User: The target is the ArpU family phage packaging/lysis transcriptional regulator from Ligilactobacillus.

Target sequence: MNDKEKEIIKQVKRFFYKDYPKYKQLSVFADLSSVNFDGVKSSSNINHQEQRMVKAIEAKNIVEMVNTIIDNICDSRYKTILKKCYLQNVPKWQVENELMYSHSTFYKLQNEALLLFAELFNKIIEVTI

Starting minibinder: EIRISIKGAIHALKLVTKPSKKDEKKARKLLKKAAKDGSKKTRKKVKKKIEKLLKGSTKNPKDVKPVLNFGLSNKGFIDKDKDKDDN

A model of the two together, with the target as the first chain:
Amino acid sequence: MNDKEKEIIKQVKRFFYKDYPKYKQLSVFADLSSVNFDGVKSSSNINHQEQRMVKAIEAKNIVEMVNTIIDNICDSRYKTILKKCYLQNVPKWQVENELMYSHSTFYKLQNEALLLFAELFNKIIEVTI
Amino acid sequence: EIRISIKGAIHALKLVTKPSKKDEKKARKLLKKAAKDGSKKTRKKVKKKIEKLLKGSTKNPKDVKPVLNFGLSNKGFIDKDKDKDDN
Repeated sequence: MNDKEKEIIKQVKRFFYKDYPKYKQLSVFADLSSVNFDGVKSSSNINHQEQRMVKAIEAKNIVEMVNTIIDNICDSRYKTILKKCYLQNVPKWQVENELMYSHSTFYKLQNEALLLFAELFNKIIEVTI
Repeated sequence: EIRISIKGAIHALKLVTKPSKKDEKKARKLLKKAAKDGSKKTRKKVKKKIEKLLKGSTKNPKDVKPVLNFGLSNKGFIDKDKDKDDN
């Protein structure tokens, strides 16, 4: 595995460890807040709650897009590793045991799955500052 | 800020629906219209047209909504398109 591929894997892991959990957490508020948004609790909080709802909906869309990319991966081994390890946060040792993979096989398939996700993600999504 | 280009949106639609080349070109034209106009009204109209266009897809037609929601709920599509000018 070359240095370019190692860097790509590092960036994908960073996205799943730092960015995706934040989007996932924020996305939960989109469902709960929309149900409870009818009441005005205080006038000083109305604009903040509306902006929080907009951000929560945006986070929900990102989470759904990531799930859609992964669900449409044809190779079931890559799909399962990505879902269990990075969306569901199942410990890697447990996923290895559930799938009956050796550590070396799991490591190889995990790296291949992360590179595939990066390929699909980069073709679909651009990050702008 | 995470955004999606017209090329990216088409790639995502191809991933989830496997559209015909004819339908792919129609979807690309509609996405270019939404990127050029940018108004919320045009984005909603384009979303409905693309959903209708791809409704008959045999793969995963239900996954079209997340692709369009992501692209059309952000600050619009990135205007740079790597395809040639005839799109």

Reply: Every structure and binding effect described here is predicted by computation, not measured.

User: The first step is K82->E, at a binder loop residue with no steady target contact. What happens?

Reply: The design ranks higher and becomes the parent sequence. E82 makes no steady contact either, and the binder's H11 and P66 lose their packing on the target's I124 and E64, respectively. The contacts don't explain the gain.

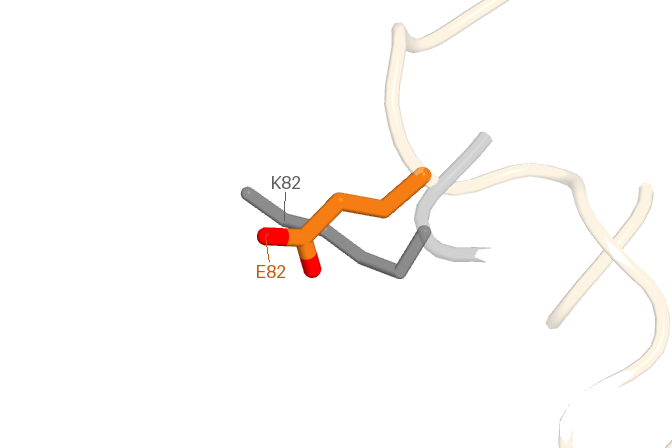
K82->E has no target residue close enough to draw; close-ups show the old side chain in gray, the new in orange and target residues in blue. Here and below, any dashes link polar atoms that lie close in one sampled model; the text goes by what most predictions agree on, which may be fewer bonds.

User: Binder loop residue R3 forms a backbone-to-backbone hydrogen bond with the target's E126. What does R3->D do?

Reply: Computed binding goes down sharply, and the binder has no reliable placement. Aspartate could make the same backbone bond, but its negative charge may be unwelcome beside E126.

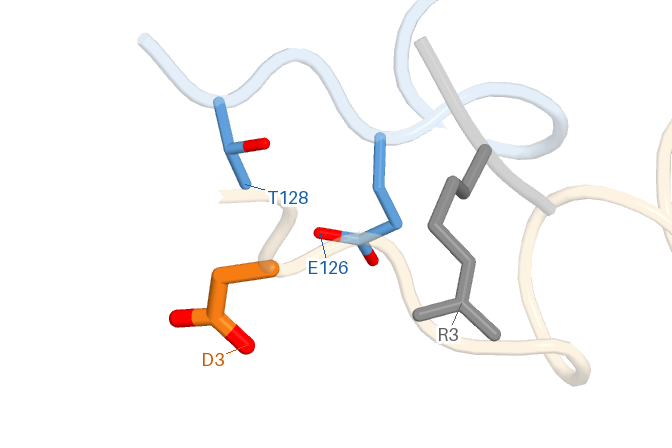
R3->D, overlaid on the parent's pose, with target E126 and T128.

User: And K75->L, in a binder loop with no lasting hold on the target?

Reply: It ranks far lower, and the pose becomes uncertain. With no steady contact to lose, the cause is unclear.

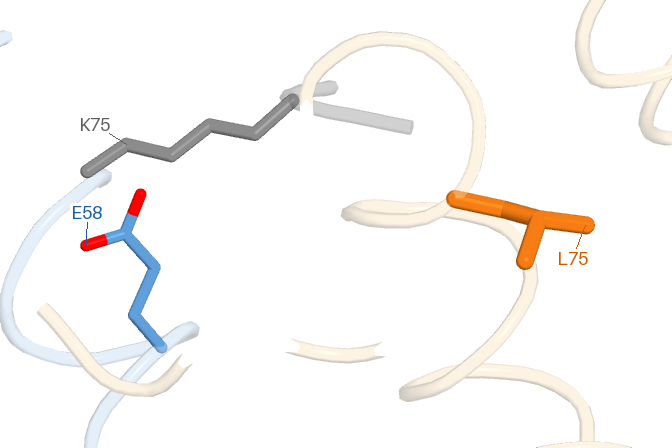
K75->L, overlaid on the parent's pose, with target E58.

User: E1, at the binder's tip, hydrogen-bonds through its backbone to the target's T128. How does E1->Y fare?

Reply: The modelled interface deteriorates, leaving no dependable pose. A bulky ring may make it harder for this end of the chain to lie against the target.

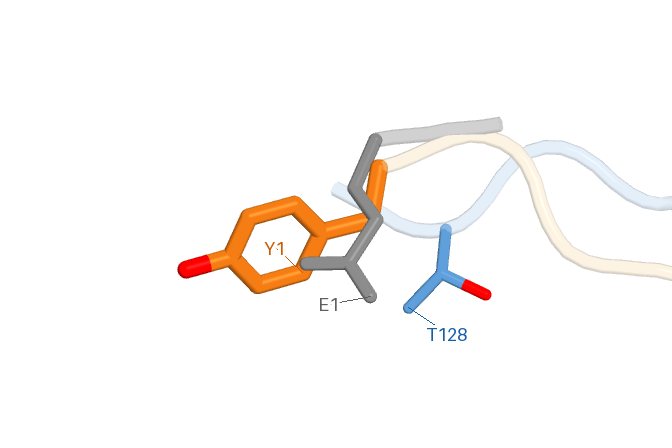
E1->Y beside target T128.

User: Binder loop residue S5 only grazes the target's I124 and E126. What about S5->Y?

Reply: Computed binding drops steeply, with no trustworthy pose. Tyrosine may need more room than this spot offers.

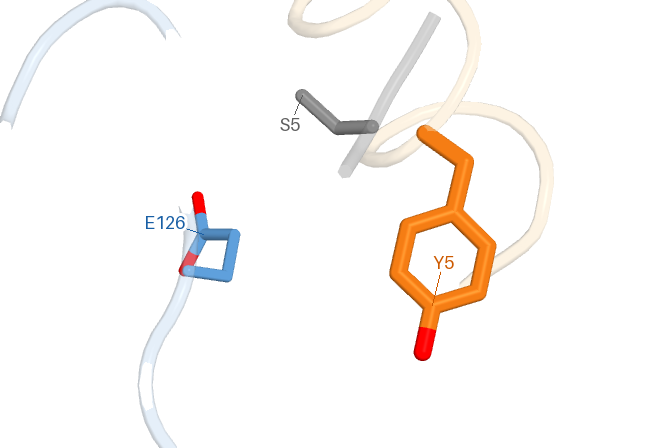
S5->Y, overlaid on the parent's pose, with target E126.

User: What if the binder's R3, backbone-bonded to target E126, gets the swap R3->K?

Reply: It ranks lower, though less drastically than with aspartate, and the pose is again unsure. Positive charge alone seems insufficient, so arginine's reach or its broad guanidinium group may matter.

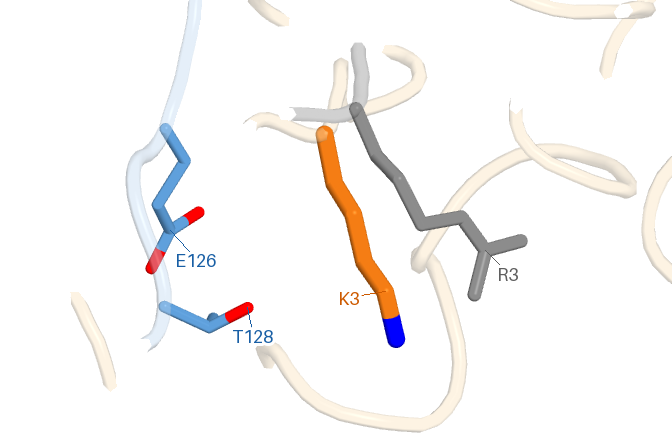
R3->K beside target E126 and T128.

User: How about K75->S, putting a small polar side chain at that binder loop position without steady contacts?

Reply: The modelled interface deteriorates badly, and no convincing pose emerges. Serine fares like leucine, so added hydrophobicity cannot explain both losses.

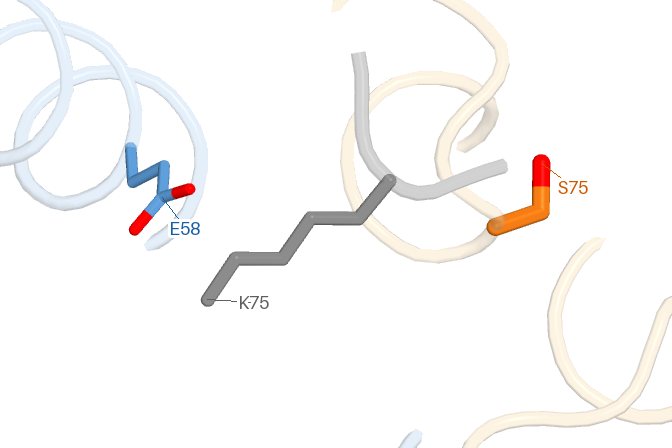
K75->S, overlaid on the parent's pose, with target E58.

User: And an aromatic side chain there, K75->Y?

Reply: This also ranks far lower, without a settled pose. This parent is sensitive at position 75 for reasons its contacts don't reveal.

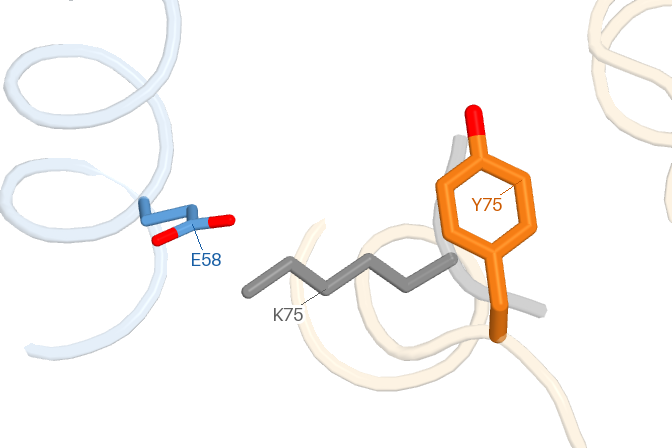
K75->Y near target E58.

User: K7, in the binder's first helix, brushes the target's K123. What does K7->R change?

Reply: The ranking holds about level, and the parent sequence keeps K7. Arginine brushes target E126 instead, probably trading one marginal contact for another.

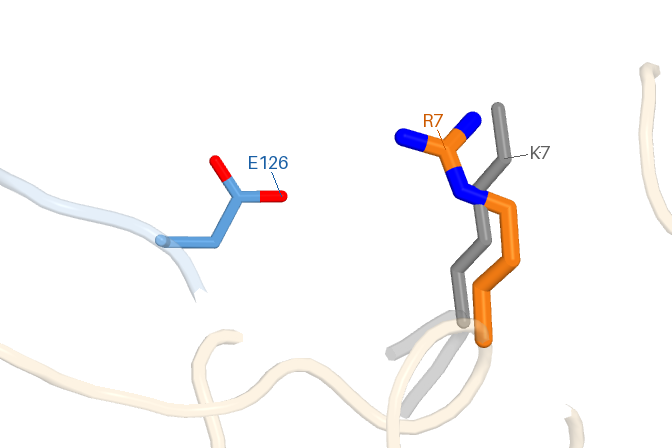
K7->R near target E126.

User: P66, in the binder's fourth helix, lightly touches the target's helical E64, M65 and T68. How does P66->V do?

Reply: Computed binding goes up greatly, making this the parent sequence. V66 rests firmly against E64. Valine also restores the backbone NH that proline lacks, so a steadier helix may contribute alongside the closer fit.

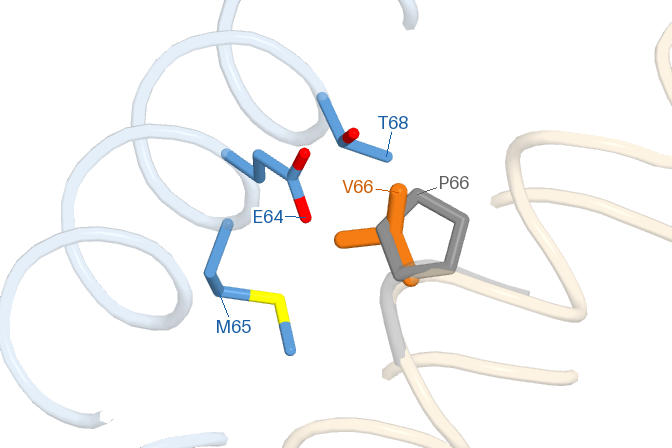
P66->V with target E64, M65 and T68.

User: Binder loop residue I2 sits against the target's Y23, I62 and I125. What comes of I2->M?

Reply: The modelled interface improves, and the swap joins the parent sequence. M2 keeps those three partners and adds the target's F15 and F121, while the binder's V66 gains target M65. The longer, flexible side chain probably reaches farther into this hydrophobic pocket than branched isoleucine can.

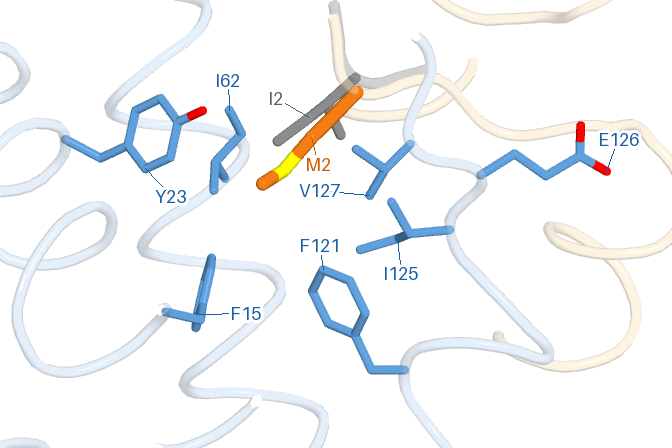
I2->M among target F15, Y23, I62, F121 and I125.

User: D63, in the binder's fourth helix, lies against target T68 and hydrogen-bonds to N72. What about D63->N?

Reply: It ranks far lower, and the binder's placement becomes doubtful. The two side chains are nearly the same size, which points to chemistry. Asparagine loses the charge and replaces an acceptor oxygen with a donor group, perhaps spoiling the bond to N72.

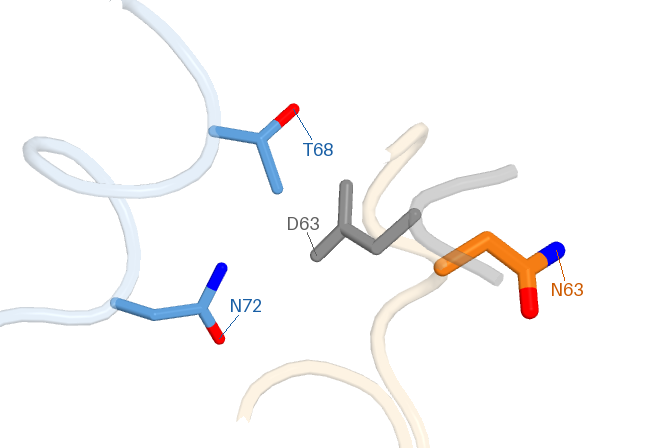
D63->N, overlaid on the parent's pose, with target T68 and N72.

User: A12, in the binder's first helix, nestles against target I124. What is the result of A12->Y?

Reply: Computed binding falls a long way. Y12 touches the target's M65 and T68 as well as I124, and binder M2 picks up V127. However, the binder's L15, F70 and I78 lose the target's I69, I125 and E126, respectively. The ring probably acts as a wedge, gaining local contacts while displacing its neighbors.

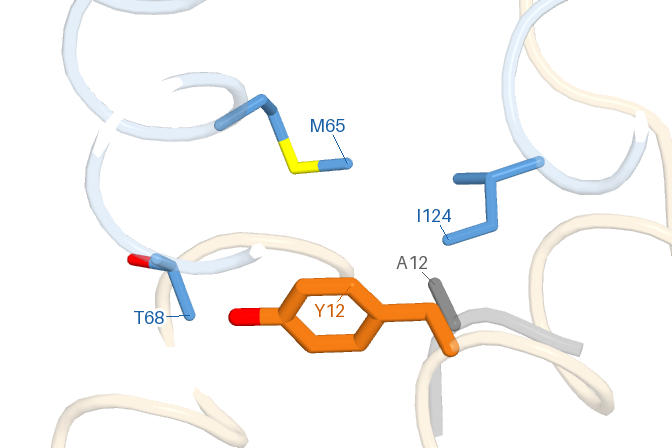
A12->Y with target M65, T68 and I124.

User: In the current parent, the binder's K75 just skims target E58. How does K75->F compare?

Reply: It ranks about the same and is not kept. F75 has no steady contact, while binder M2 gains target V127 and binder I78 loses target E126. Lysine is therefore not always required here. The other swaps at 75 were made in an earlier parent, so the difference could reflect either the side chain or the background.

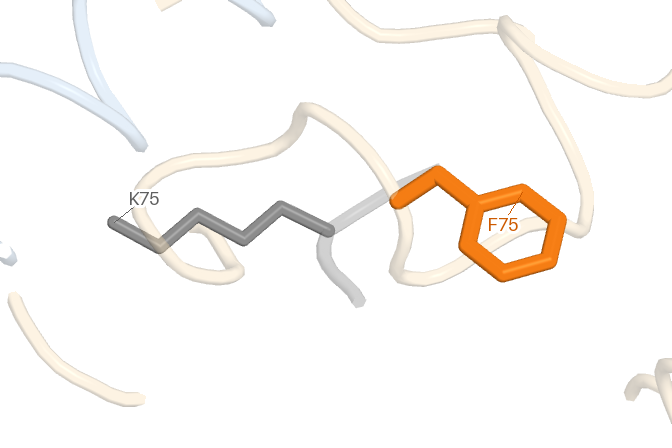
K75->F, with the old binder overlaid on the new pose and no target residue close enough to draw.

User: The binder's V66 now leans on target E64 and M65. What does V66->K do?

Reply: The modelled interface deteriorates. K66 keeps E64 but loses M65, and no salt bridge appears despite the opposite charges. A long, charged side chain seems to fit this spot less well than compact valine.

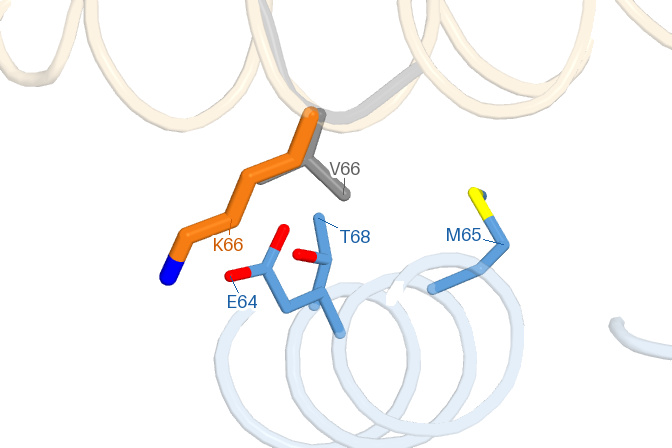
V66->K with target E64, M65 and T68.

User: Binder E1 still holds target T128 through backbone hydrogen bonds. What about E1->Q?

Reply: Computed binding is essentially unchanged, and E1 stays. Q1 makes the same bonds, suggesting that the charge is dispensable when the side chain keeps a similar shape.

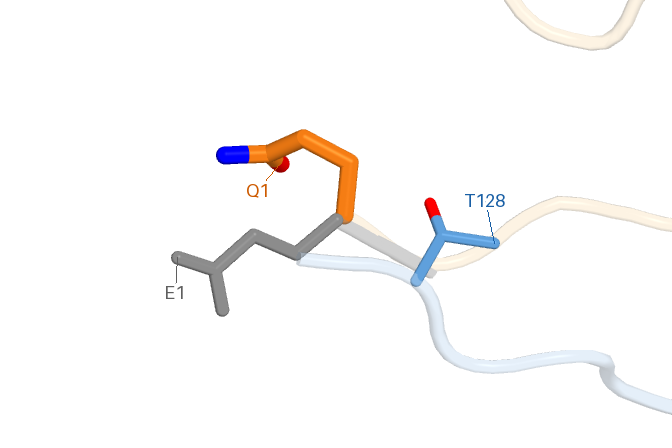
E1->Q beside target T128.

User: And E82->A, where the binder's loop has no steady target contact?

Reply: The ranking hardly moves, so the parent sequence keeps E82. Alanine makes no steady contact either, though binder M2 gains target V127. The earlier gain at 82 may owe more to removing lysine than to adding a negative charge.

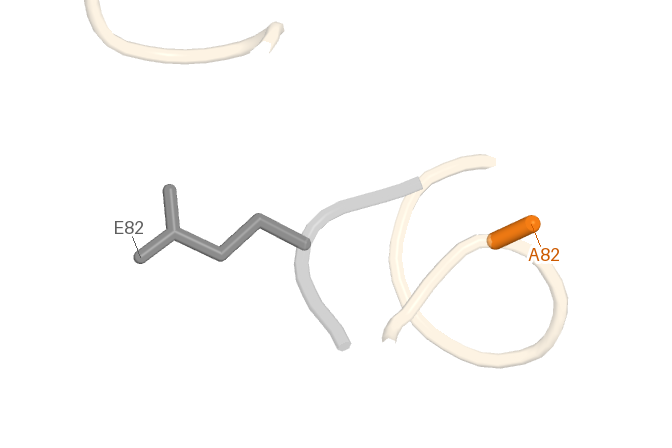
E82->A, with the old binder overlaid on the new pose and no target residue close enough to draw.

User: F70, in the binder's fourth helix, covers the target's N61, I62, M65 and I125. How does F70->L fare?

Reply: Computed binding goes down. L70 keeps three of those partners but loses I62, and binder M2 gaining target V127 does not compensate. Leucine is probably too small to span the patch that the flat ring covers.

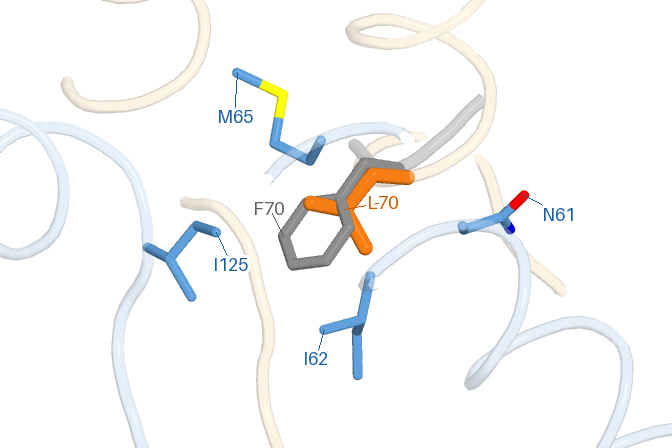
F70->L with target N61, I62, M65 and I125.

User: What happens with V66->H, replacing the binder's valine against target E64 and M65?

Reply: It ranks roughly level, and V66 remains. H66 keeps E64, gives up M65 and hydrogen-bonds to target T68. That bond may offset the lost packing, a compensation lysine lacks.

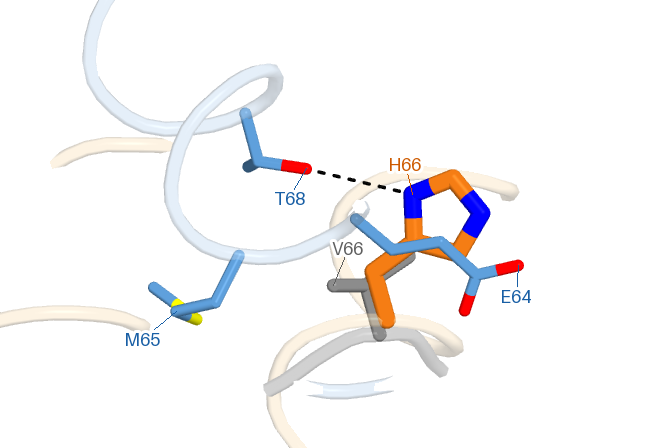
V66->H with target E64, M65 and T68.

User: Which design is best overall?

Reply: The one carrying I2->M/P66->V/K82->E. It ranks far higher than the start, and its interface is predicted with confidence.

Final sequence: EMRISIKGAIHALKLVTKPSKKDEKKARKLLKKAAKDGSKKTRKKVKKKIEKLLKGSTKNPKDVKVVLNFGLSNKGFIDKDEDKDDN

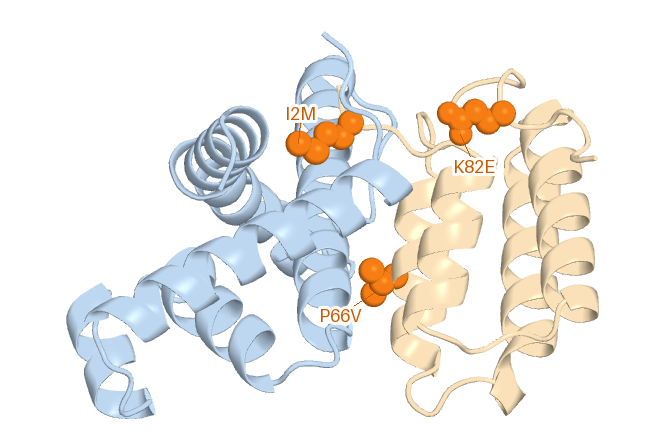
The final complex, with the target in pale blue, the binder in pale orange and the side chains that differ from the start as orange spheres.

User: What does this target want from a binder?

Reply: The predictions favor an extended binder N-terminus whose residues 1 and 3 pair through their backbones with the target's T128 and E126. Glutamate or glutamine suits position 1, and arginine suits position 3. Between them, a long, flexible hydrophobe such as M2 fills the target pocket formed by F15, Y23, I62, F121 and I125.

On the binder's fourth helix, they favor aspartate at 63 for the target's N72, valine at 66 against E64 and M65, and a broad aromatic ring at 70 across N61, I62, M65 and I125. Histidine does about as well as valine at 66. The first helix appears to need a small residue at 12, facing target I124. Binder I4, H11, L15, V16, V67 and I78 also make contacts, but no swap tests them.

The modelled outcomes argue against tyrosine at binder positions 1, 5 and 12, aspartate or lysine at 3, asparagine at 63, proline or lysine at 66, and leucine at 70. They also favor replacing lysine at 82 and caution at 75, where leucine, serine and tyrosine are all costly in the earlier parent despite the lack of a steady target contact.